Q: The target is TsaE, a tRNA threonylcarbamoyladenosine biosynthesis protein from Bacillota: MAKTLHFDAGLLVLTSISTEQTMAFGRWLASHLIADDIVCLDGDLGAGKTVLTRGLAEGLGSQGPVSSPTFTLMIEHPAKPGGLALFHFDAYRLSDSGSFCEIGLDEYFTQKGVSVIEWGEVIADILPPQTLYILLLQQDLNQSDSRRIEITWPGCPDRLATLIRRLKEDDPC

The starting design is a 63-residue minibinder: MSRLRIRARRRRRGGRDVVVVYVVLEAGDSRWRFIFLKEADDAAEFLRYLLERLREYLEYLRR

Structure prediction before any mutation:
Amino acid sequence: MAKTLHFDAGLLVLTSISTEQTMAFGRWLASHLIADDIVCLDGDLGAGKTVLTRGLAEGLGSQGPVSSPTFTLMIEHPAKPGGLALFHFDAYRLSDSGSFCEIGLDEYFTQKGVSVIEWGEVIADILPPQTLYILLLQQDLNQSDSRRIEITWPGCPDRLATLIRRLKEDDPC
Amino acid sequence: MSRLRIRARRRRRGGRDVVVVYVVLEAGDSRWRFIFLKEADDAAEFLRYLLERLREYLEYLRR
């Protein structure tokens, strides 16, 4: 099974055909993240956001199980030795960015971990310019685990170019 | 050695009361912070969820 890569200025598109490939991509992507990076992760319910977040958590070297949260707005997963903490947010239950800030959730963006925000579009207006954006789409193919992954990094074009070059070299799946 | 702190704040959101629940679980050198949103009519379901999550993390820490 072949992984499809497509890019142009400012956009990376790839296909994952399994949960395992989505997790492997998450682990690989995490190796290119640093403290205080923010990942805005969007896609329909069941599109694989939590699977990708689980892969990211593994690659960051953060502790504890990652699950799809009921009631949860944020979980801090502390770092293992040598790793980075994960701040895992889910904005699904919030109406807007004002609610996010009133609760104090934006305070975690600068606490030296990596923030992953599921349903981040809810708070898009307050996301810093360096935010990495990921959109997960279910493919309209015969494979229920197939996903299209679209990535932009508009405030960090050089980092996106590095990601694209490394993806071709490393082939994480 | 495990310590658990729970704080709750009532807030209004769109004319409705909600409760924001802040939880800090400390064990050894590790600290987990959780923030939950509880709506007014789901207290029993929320409490079951909270207890299951705390037990899961405490069991993880014991390994």

Where do they meet?

A: The binder's third strand pairs with the target's strand from Leu73 to His77. Its helix covers target loop residues, notably Pro65 and Phe71, and its first two strands lie near target Ile103. Every structure and binding effect here is computed, not measured.

Q: Binder Trp32 packs against target Gln63 and Pro78. What's the likely effect of tryptophan 32 to phenylalanine?

A: Likely a large gain in binding, making this the working design. Phe32 keeps both contacts and adds target Gly64 and His77. The smaller ring probably fits better between them.

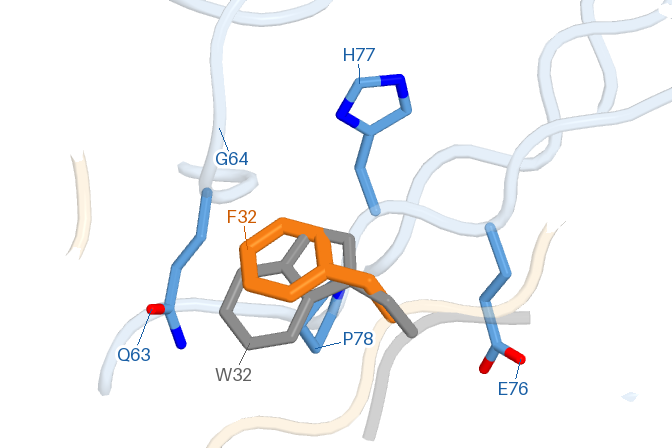
Tryptophan 32 to phenylalanine beside Gln63, Gly64, His77 and Pro78, with the old side chain gray, the new orange and target residues blue. The close-ups each come from a single predicted structure, whose polar contacts are dashed; the discussion ignores those that don't recur across predictions.

Q: Ser30 hydrogen-bonds to target Gln63, Leu37 packs on target Leu73, and Asp42 on target Phe71. Would ordering serine 30 to threonine, leucine 37 to methionine and aspartate 42 to glutamate give me a better binder?

A: Yes, by prediction, and all three carry forward. Thr30 loses the hydrogen bond, but Met37 also reaches target Arg93 and Leu94, and Glu42 forms a salt bridge with Arg93. Longer reach may explain the gain, though no substitution is isolated.

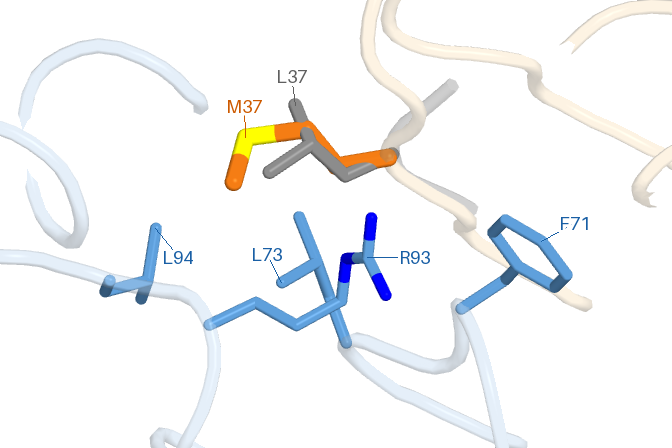
Leucine 37 to methionine, with target Phe71, Leu73, Arg93 and Leu94.

Q: Tyr49 packs on target Thr70 and Phe71 and hydrogen-bonds to Thr72 and the Thr70 backbone. Is the tyrosine 49 to glutamate variant predicted to bind more strongly?

A: No, more weakly. Glu49 keeps only the Phe71 contact. Tyrosine's ring and hydroxyl together seem to suit this loop better.

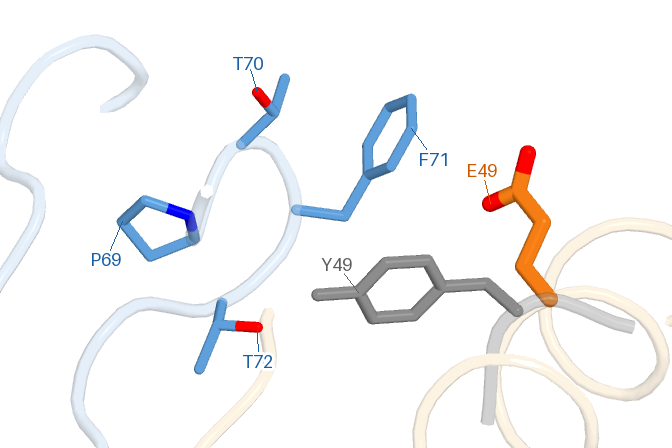
Tyrosine 49 to glutamate, with target Pro69 through Thr72.

Q: Arg13 hydrogen-bonds to target Ser99; Ile35 packs on target Leu73, Met74, Leu105 and Tyr108; Lys38 and Glu42 touch target Phe71. What's the likely effect of arginine 13 to lysine, isoleucine 35 to arginine, lysine 38 to glutamate and glutamate 42 to phenylalanine?

A: Likely a large loss. Arg35 keeps the strand pairing but packs only on Met74, and Phe42 cannot form the salt bridge to target Arg93. A charge in that hydrophobic patch is a plausible culprit, though not a proven one.

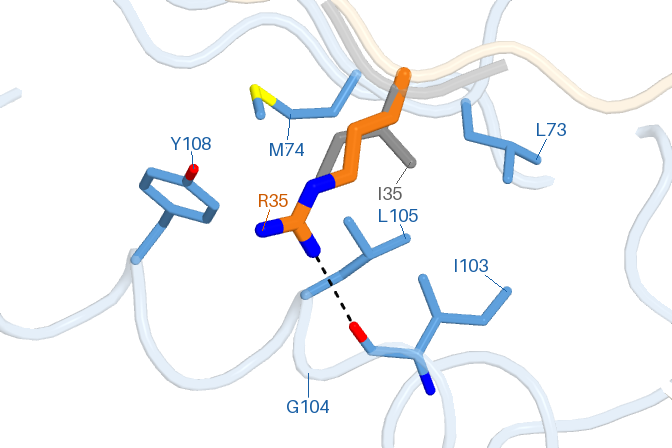
Isoleucine 35 to arginine, with target Leu73, Met74, Ile103, Leu105 and Tyr108.

Q: Arg33 makes a backbone hydrogen bond and a salt bridge with target Glu76. Would ordering arginine 33 to lysine improve my binder?

A: No, expect an equivalent one, so arginine stays. Lys33 keeps the backbone bond and trades the salt bridge for a hydrogen bond to target Tyr108. The bridge looks dispensable.

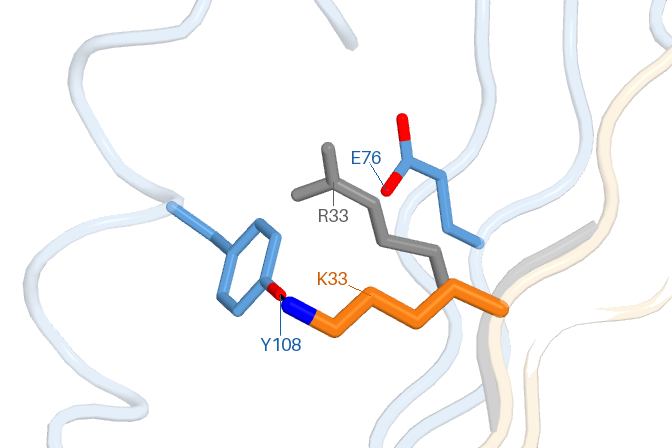
Arginine 33 to lysine, with target Glu76 and Tyr108.

Q: Tyr57 packs on target Pro65 and His77 and hydrogen-bonds to the Pro65 backbone. Is tyrosine 57 to phenylalanine predicted to bind more strongly?

A: No, far more weakly. Phe57 has no stable contact, and binder Phe32 loses target His77. In this design, the hydroxyl may be what holds the ring in place.

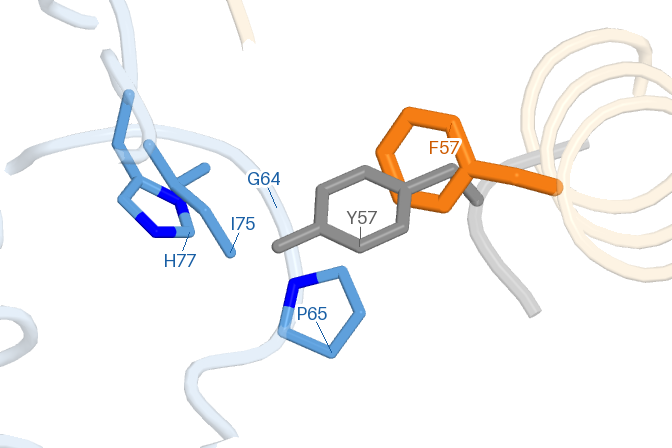
Tyrosine 57 to phenylalanine, with target Gly64, Pro65, Ile75 and His77.

Q: Arg33 pairs with target Glu76, Ile35 covers the hydrophobic patch, and Phe36 packs on target Phe71 and Thr72. What's the likely effect of arginine 33 to lysine, isoleucine 35 to valine and phenylalanine 36 to tryptophan?

A: Likely a large loss. Trp36 adds a hydrogen bond to Thr72, but the Glu76 salt bridge goes, Val35 misses target Tyr108, and binder Met37 loses its backbone bond to Phe71. The combination may loosen the strand pairing.

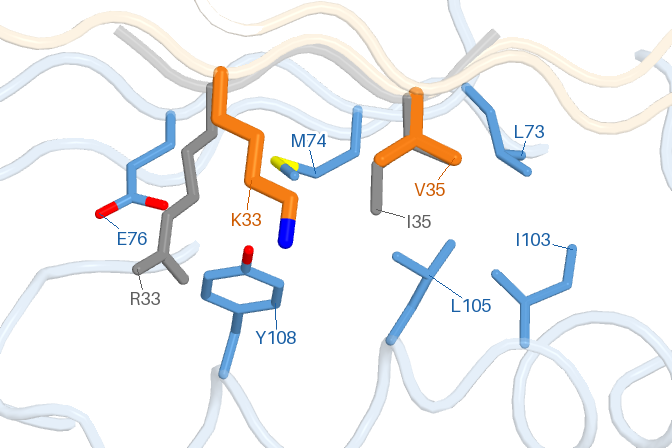
Isoleucine 35 to valine and arginine 33 to lysine, with target Leu73, Met74, Glu76, Leu105 and Tyr108.

Q: Lys38 and Phe46 touch target Phe71, while Glu39 grazes target Arg93. Would ordering lysine 38 to glutamate, glutamate 39 to methionine and phenylalanine 46 to tryptophan give me a better binder?

A: No, a much worse one is predicted. Met39 and Trp46 touch Phe71, but Glu38 and binder Phe36 lose it. The packing around that ring may be disturbed.

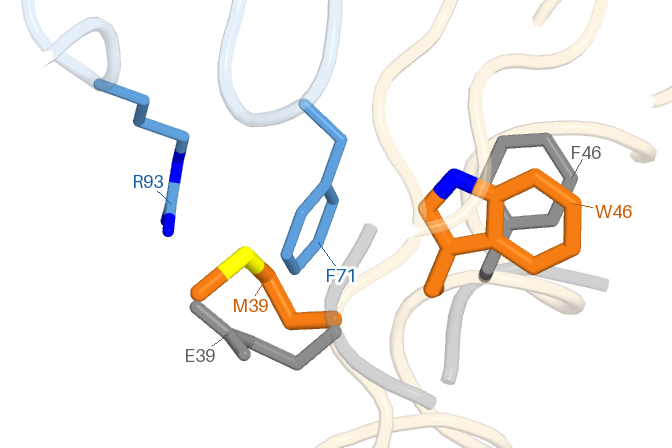
Glutamate 39 to methionine and phenylalanine 46 to tryptophan, with target Phe71 and Arg93.

Q: Back to Tyr57, against target Pro65 and His77. Is tyrosine 57 to aspartate predicted to bind more strongly?

A: No, far more weakly. Asp57 makes no lasting contact, and binder Phe32 loses target Gln63 and Gly64. A short, charged side chain probably cannot replace the ring's packing.

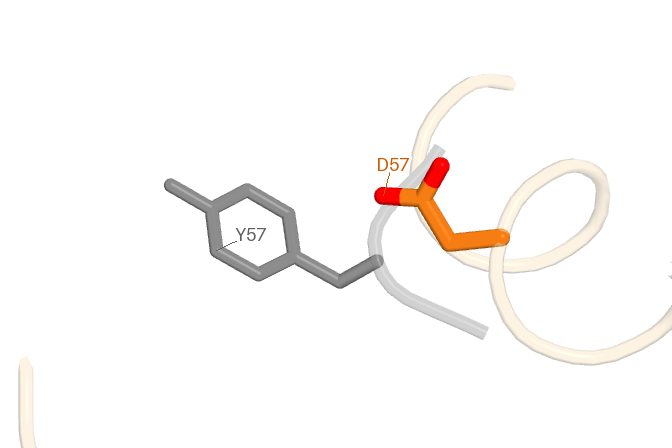
Tyrosine 57 to aspartate, with the old binder laid onto the new pose and no target residue close enough to draw.

Q: Phe36 rests on target Phe71 and Thr72. What's the likely effect of phenylalanine 36 to leucine?

A: Likely no real change, and it isn't kept. Leu36 touches both residues, suggesting that hydrophobic bulk suffices here.

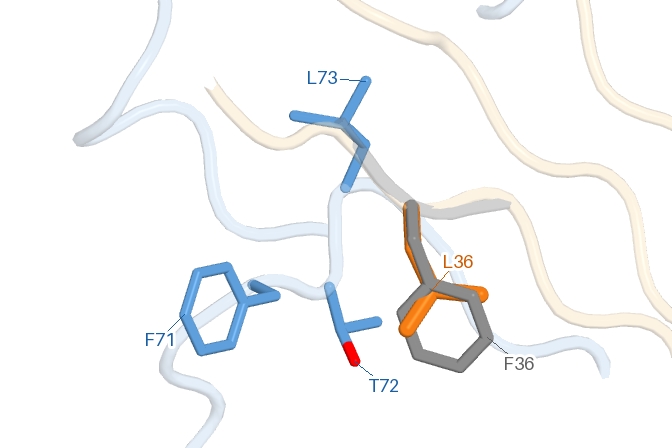
Phenylalanine 36 to leucine, with target Phe71, Thr72 and Leu73.

Q: Tyr60 packs on target Gln63, Gly64 and Pro65 and hydrogen-bonds to the Gly64 backbone. Would ordering tyrosine 60 to histidine improve my binder?

A: No, expect a much worse one. His60 touches only Pro65, and binder Phe32 loses target Gly64 and His77. Histidine is probably too short to span this loop.

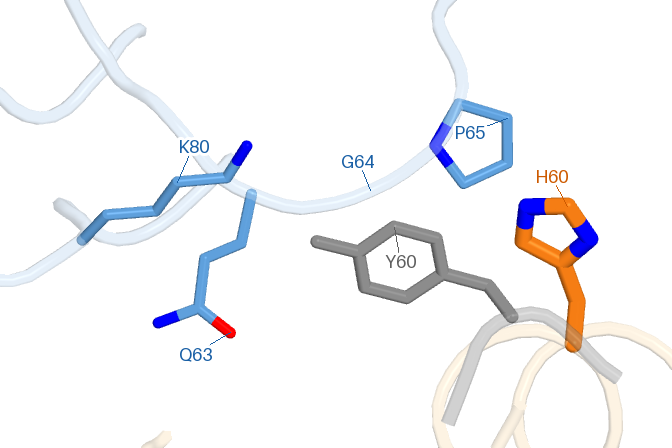
Tyrosine 60 to histidine, with target Gln63, Gly64, Pro65 and Lys80.

Q: Arg13 touches target Ser99, Phe36 and Lys38 touch target Phe71, and Tyr57 touches target Pro65 and His77. Is a variant with arginine 13 to leucine, phenylalanine 36 to tryptophan, lysine 38 to tyrosine and tyrosine 57 to phenylalanine predicted to bind more strongly?

A: Yes, it appears to, and all four enter the working design. Leu13 packs on target Ser99, Glu102 and Ile103, Trp36 hydrogen-bonds to target Thr72, and Tyr38 rests on Phe71. Phe57 now holds Pro65 and His77, although alone it lost both. The other substitutions may steady the pose enough to make the hydroxyl unnecessary, but the credit can't be divided.

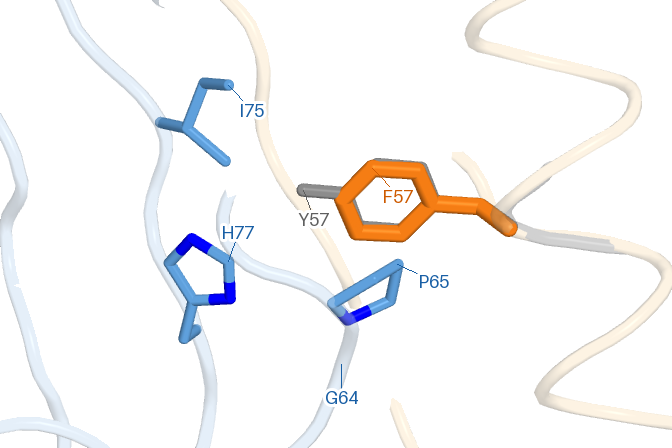
Tyrosine 57 to phenylalanine, with target Gly64, Pro65, Ile75 and His77.

Q: Tyr38 packs on target Phe71, Arg53 grazes target Ser67, and Glu56 touches target Pro65. What's the likely effect of tyrosine 38 to histidine, arginine 53 to valine and glutamate 56 to aspartate?

A: Likely no real change, so none is kept. His38 still packs on Phe71, while Val53 and Asp56 only brush the target. These look like tolerant edge positions.

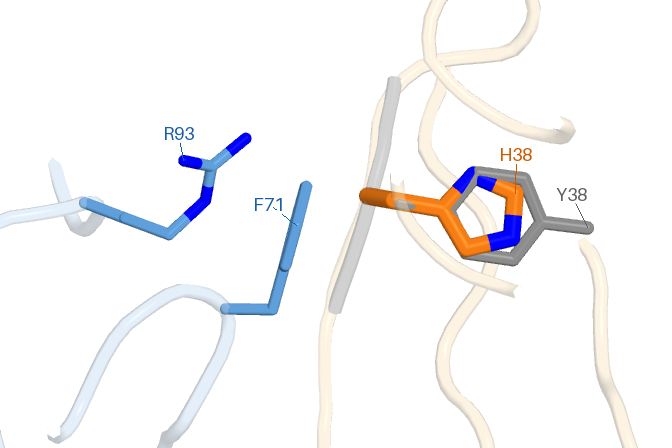
Tyrosine 38 to histidine, with target Phe71 and Arg93.

Q: Glu26 has no regular contact, Arg33 pairs with target Glu76, and Ile35 covers the hydrophobic patch. Would ordering glutamate 26 to glutamine, arginine 33 to lysine and isoleucine 35 to valine give me a better binder?

A: No, an equivalent one is predicted, and the working design stands. The salt bridge and the contact with target Tyr108 go, but the strand pairing holds. Lys33, Val35 and Trp36 fared badly together earlier, so their effect seems to depend on the surrounding sequence.

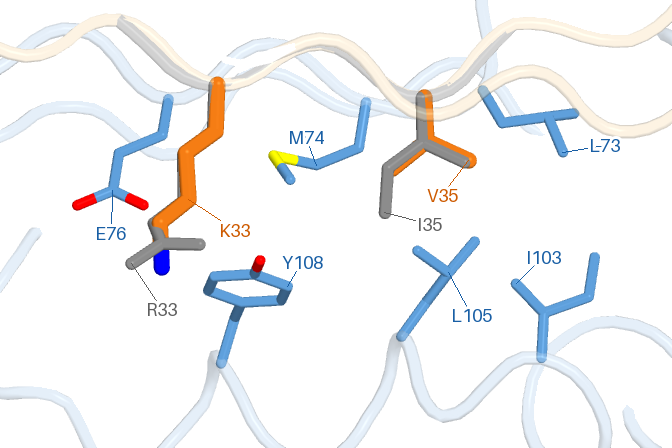
Isoleucine 35 to valine and arginine 33 to lysine, with target Leu73, Met74, Glu76, Leu105 and Tyr108.

Q: Arg16 hydrogen-bonds to target Arg93's backbone, Glu45 touches target Phe71, and Glu56 and Tyr60 lie on the target's Pro65 loop. Is a variant with arginine 16 to methionine, glutamate 45 to aspartate, glutamate 56 to aspartate and tyrosine 60 to methionine predicted to bind more strongly?

A: No, more weakly. Met16 and Asp56 lose contact, Asp45 only grazes Phe71, and Met60 touches just target Gly64. Losing Tyr60 probably contributes, given the histidine round.

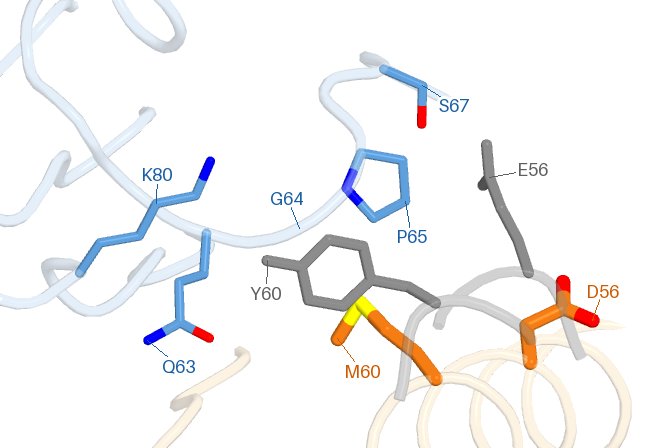
Tyrosine 60 to methionine and glutamate 56 to aspartate, with target Gln63, Gly64, Pro65 and Ser67.

Q: Phe57 packs on target Pro65 and His77. What's the likely effect of phenylalanine 57 to serine?

A: Likely a large loss. Ser57 reaches neither, and binder Phe32 loses His77 too. A well-seated ring at 57 seems to support its neighbors.

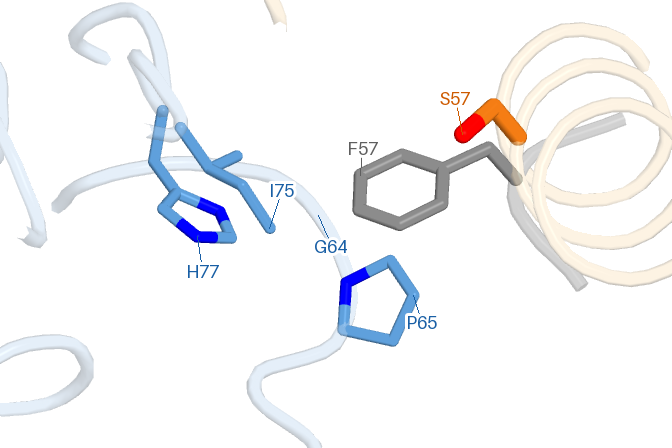
Phenylalanine 57 to serine, with target Gly64, Pro65, Ile75 and His77.

Q: Which design comes out best?

A: The working design from round twelve, predicted with a confident interface to bind far better than the start: MSRLRIRARRRRLGGRDVVVVYVVLEAGDTRFRFIWMYEADEAAEFLRYLLERLREFLEYLRR

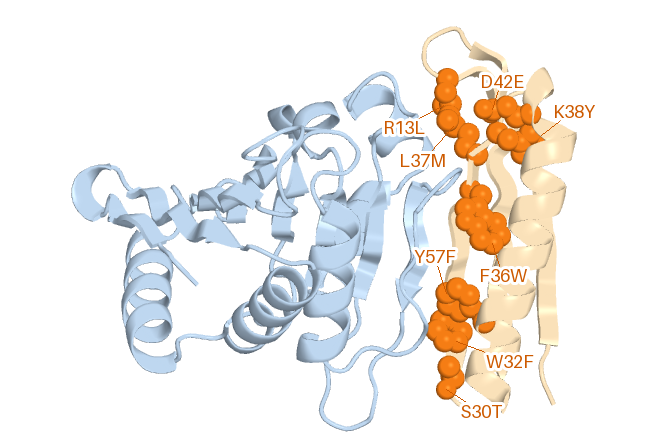
The final complex, target pale blue and binder pale orange, with side chains that differ from the start as orange spheres.

Q: What does this target want from a binder?

A: The predictions favor a strand paired with target Phe71 through Glu76, carrying isoleucine, or in some settings valine, at binder position 35. Around target Pro65 and His77, they favor the binder's aromatic cluster: Phe32, Tyr60 and a ring at 57, where phenylalanine succeeds only alongside other substitutions. Around target Phe71, they favor the binder's Tyr49 and a bulky hydrophobic residue at 36. Binder Met37 and Glu42 near target Arg93, and Leu13 near target Ile103, have support only in combinations.

They argue against small polar residues at 57, histidine at 60 and glutamate at 49. With less certainty, they also disfavor arginine at 35 and glutamate at 38.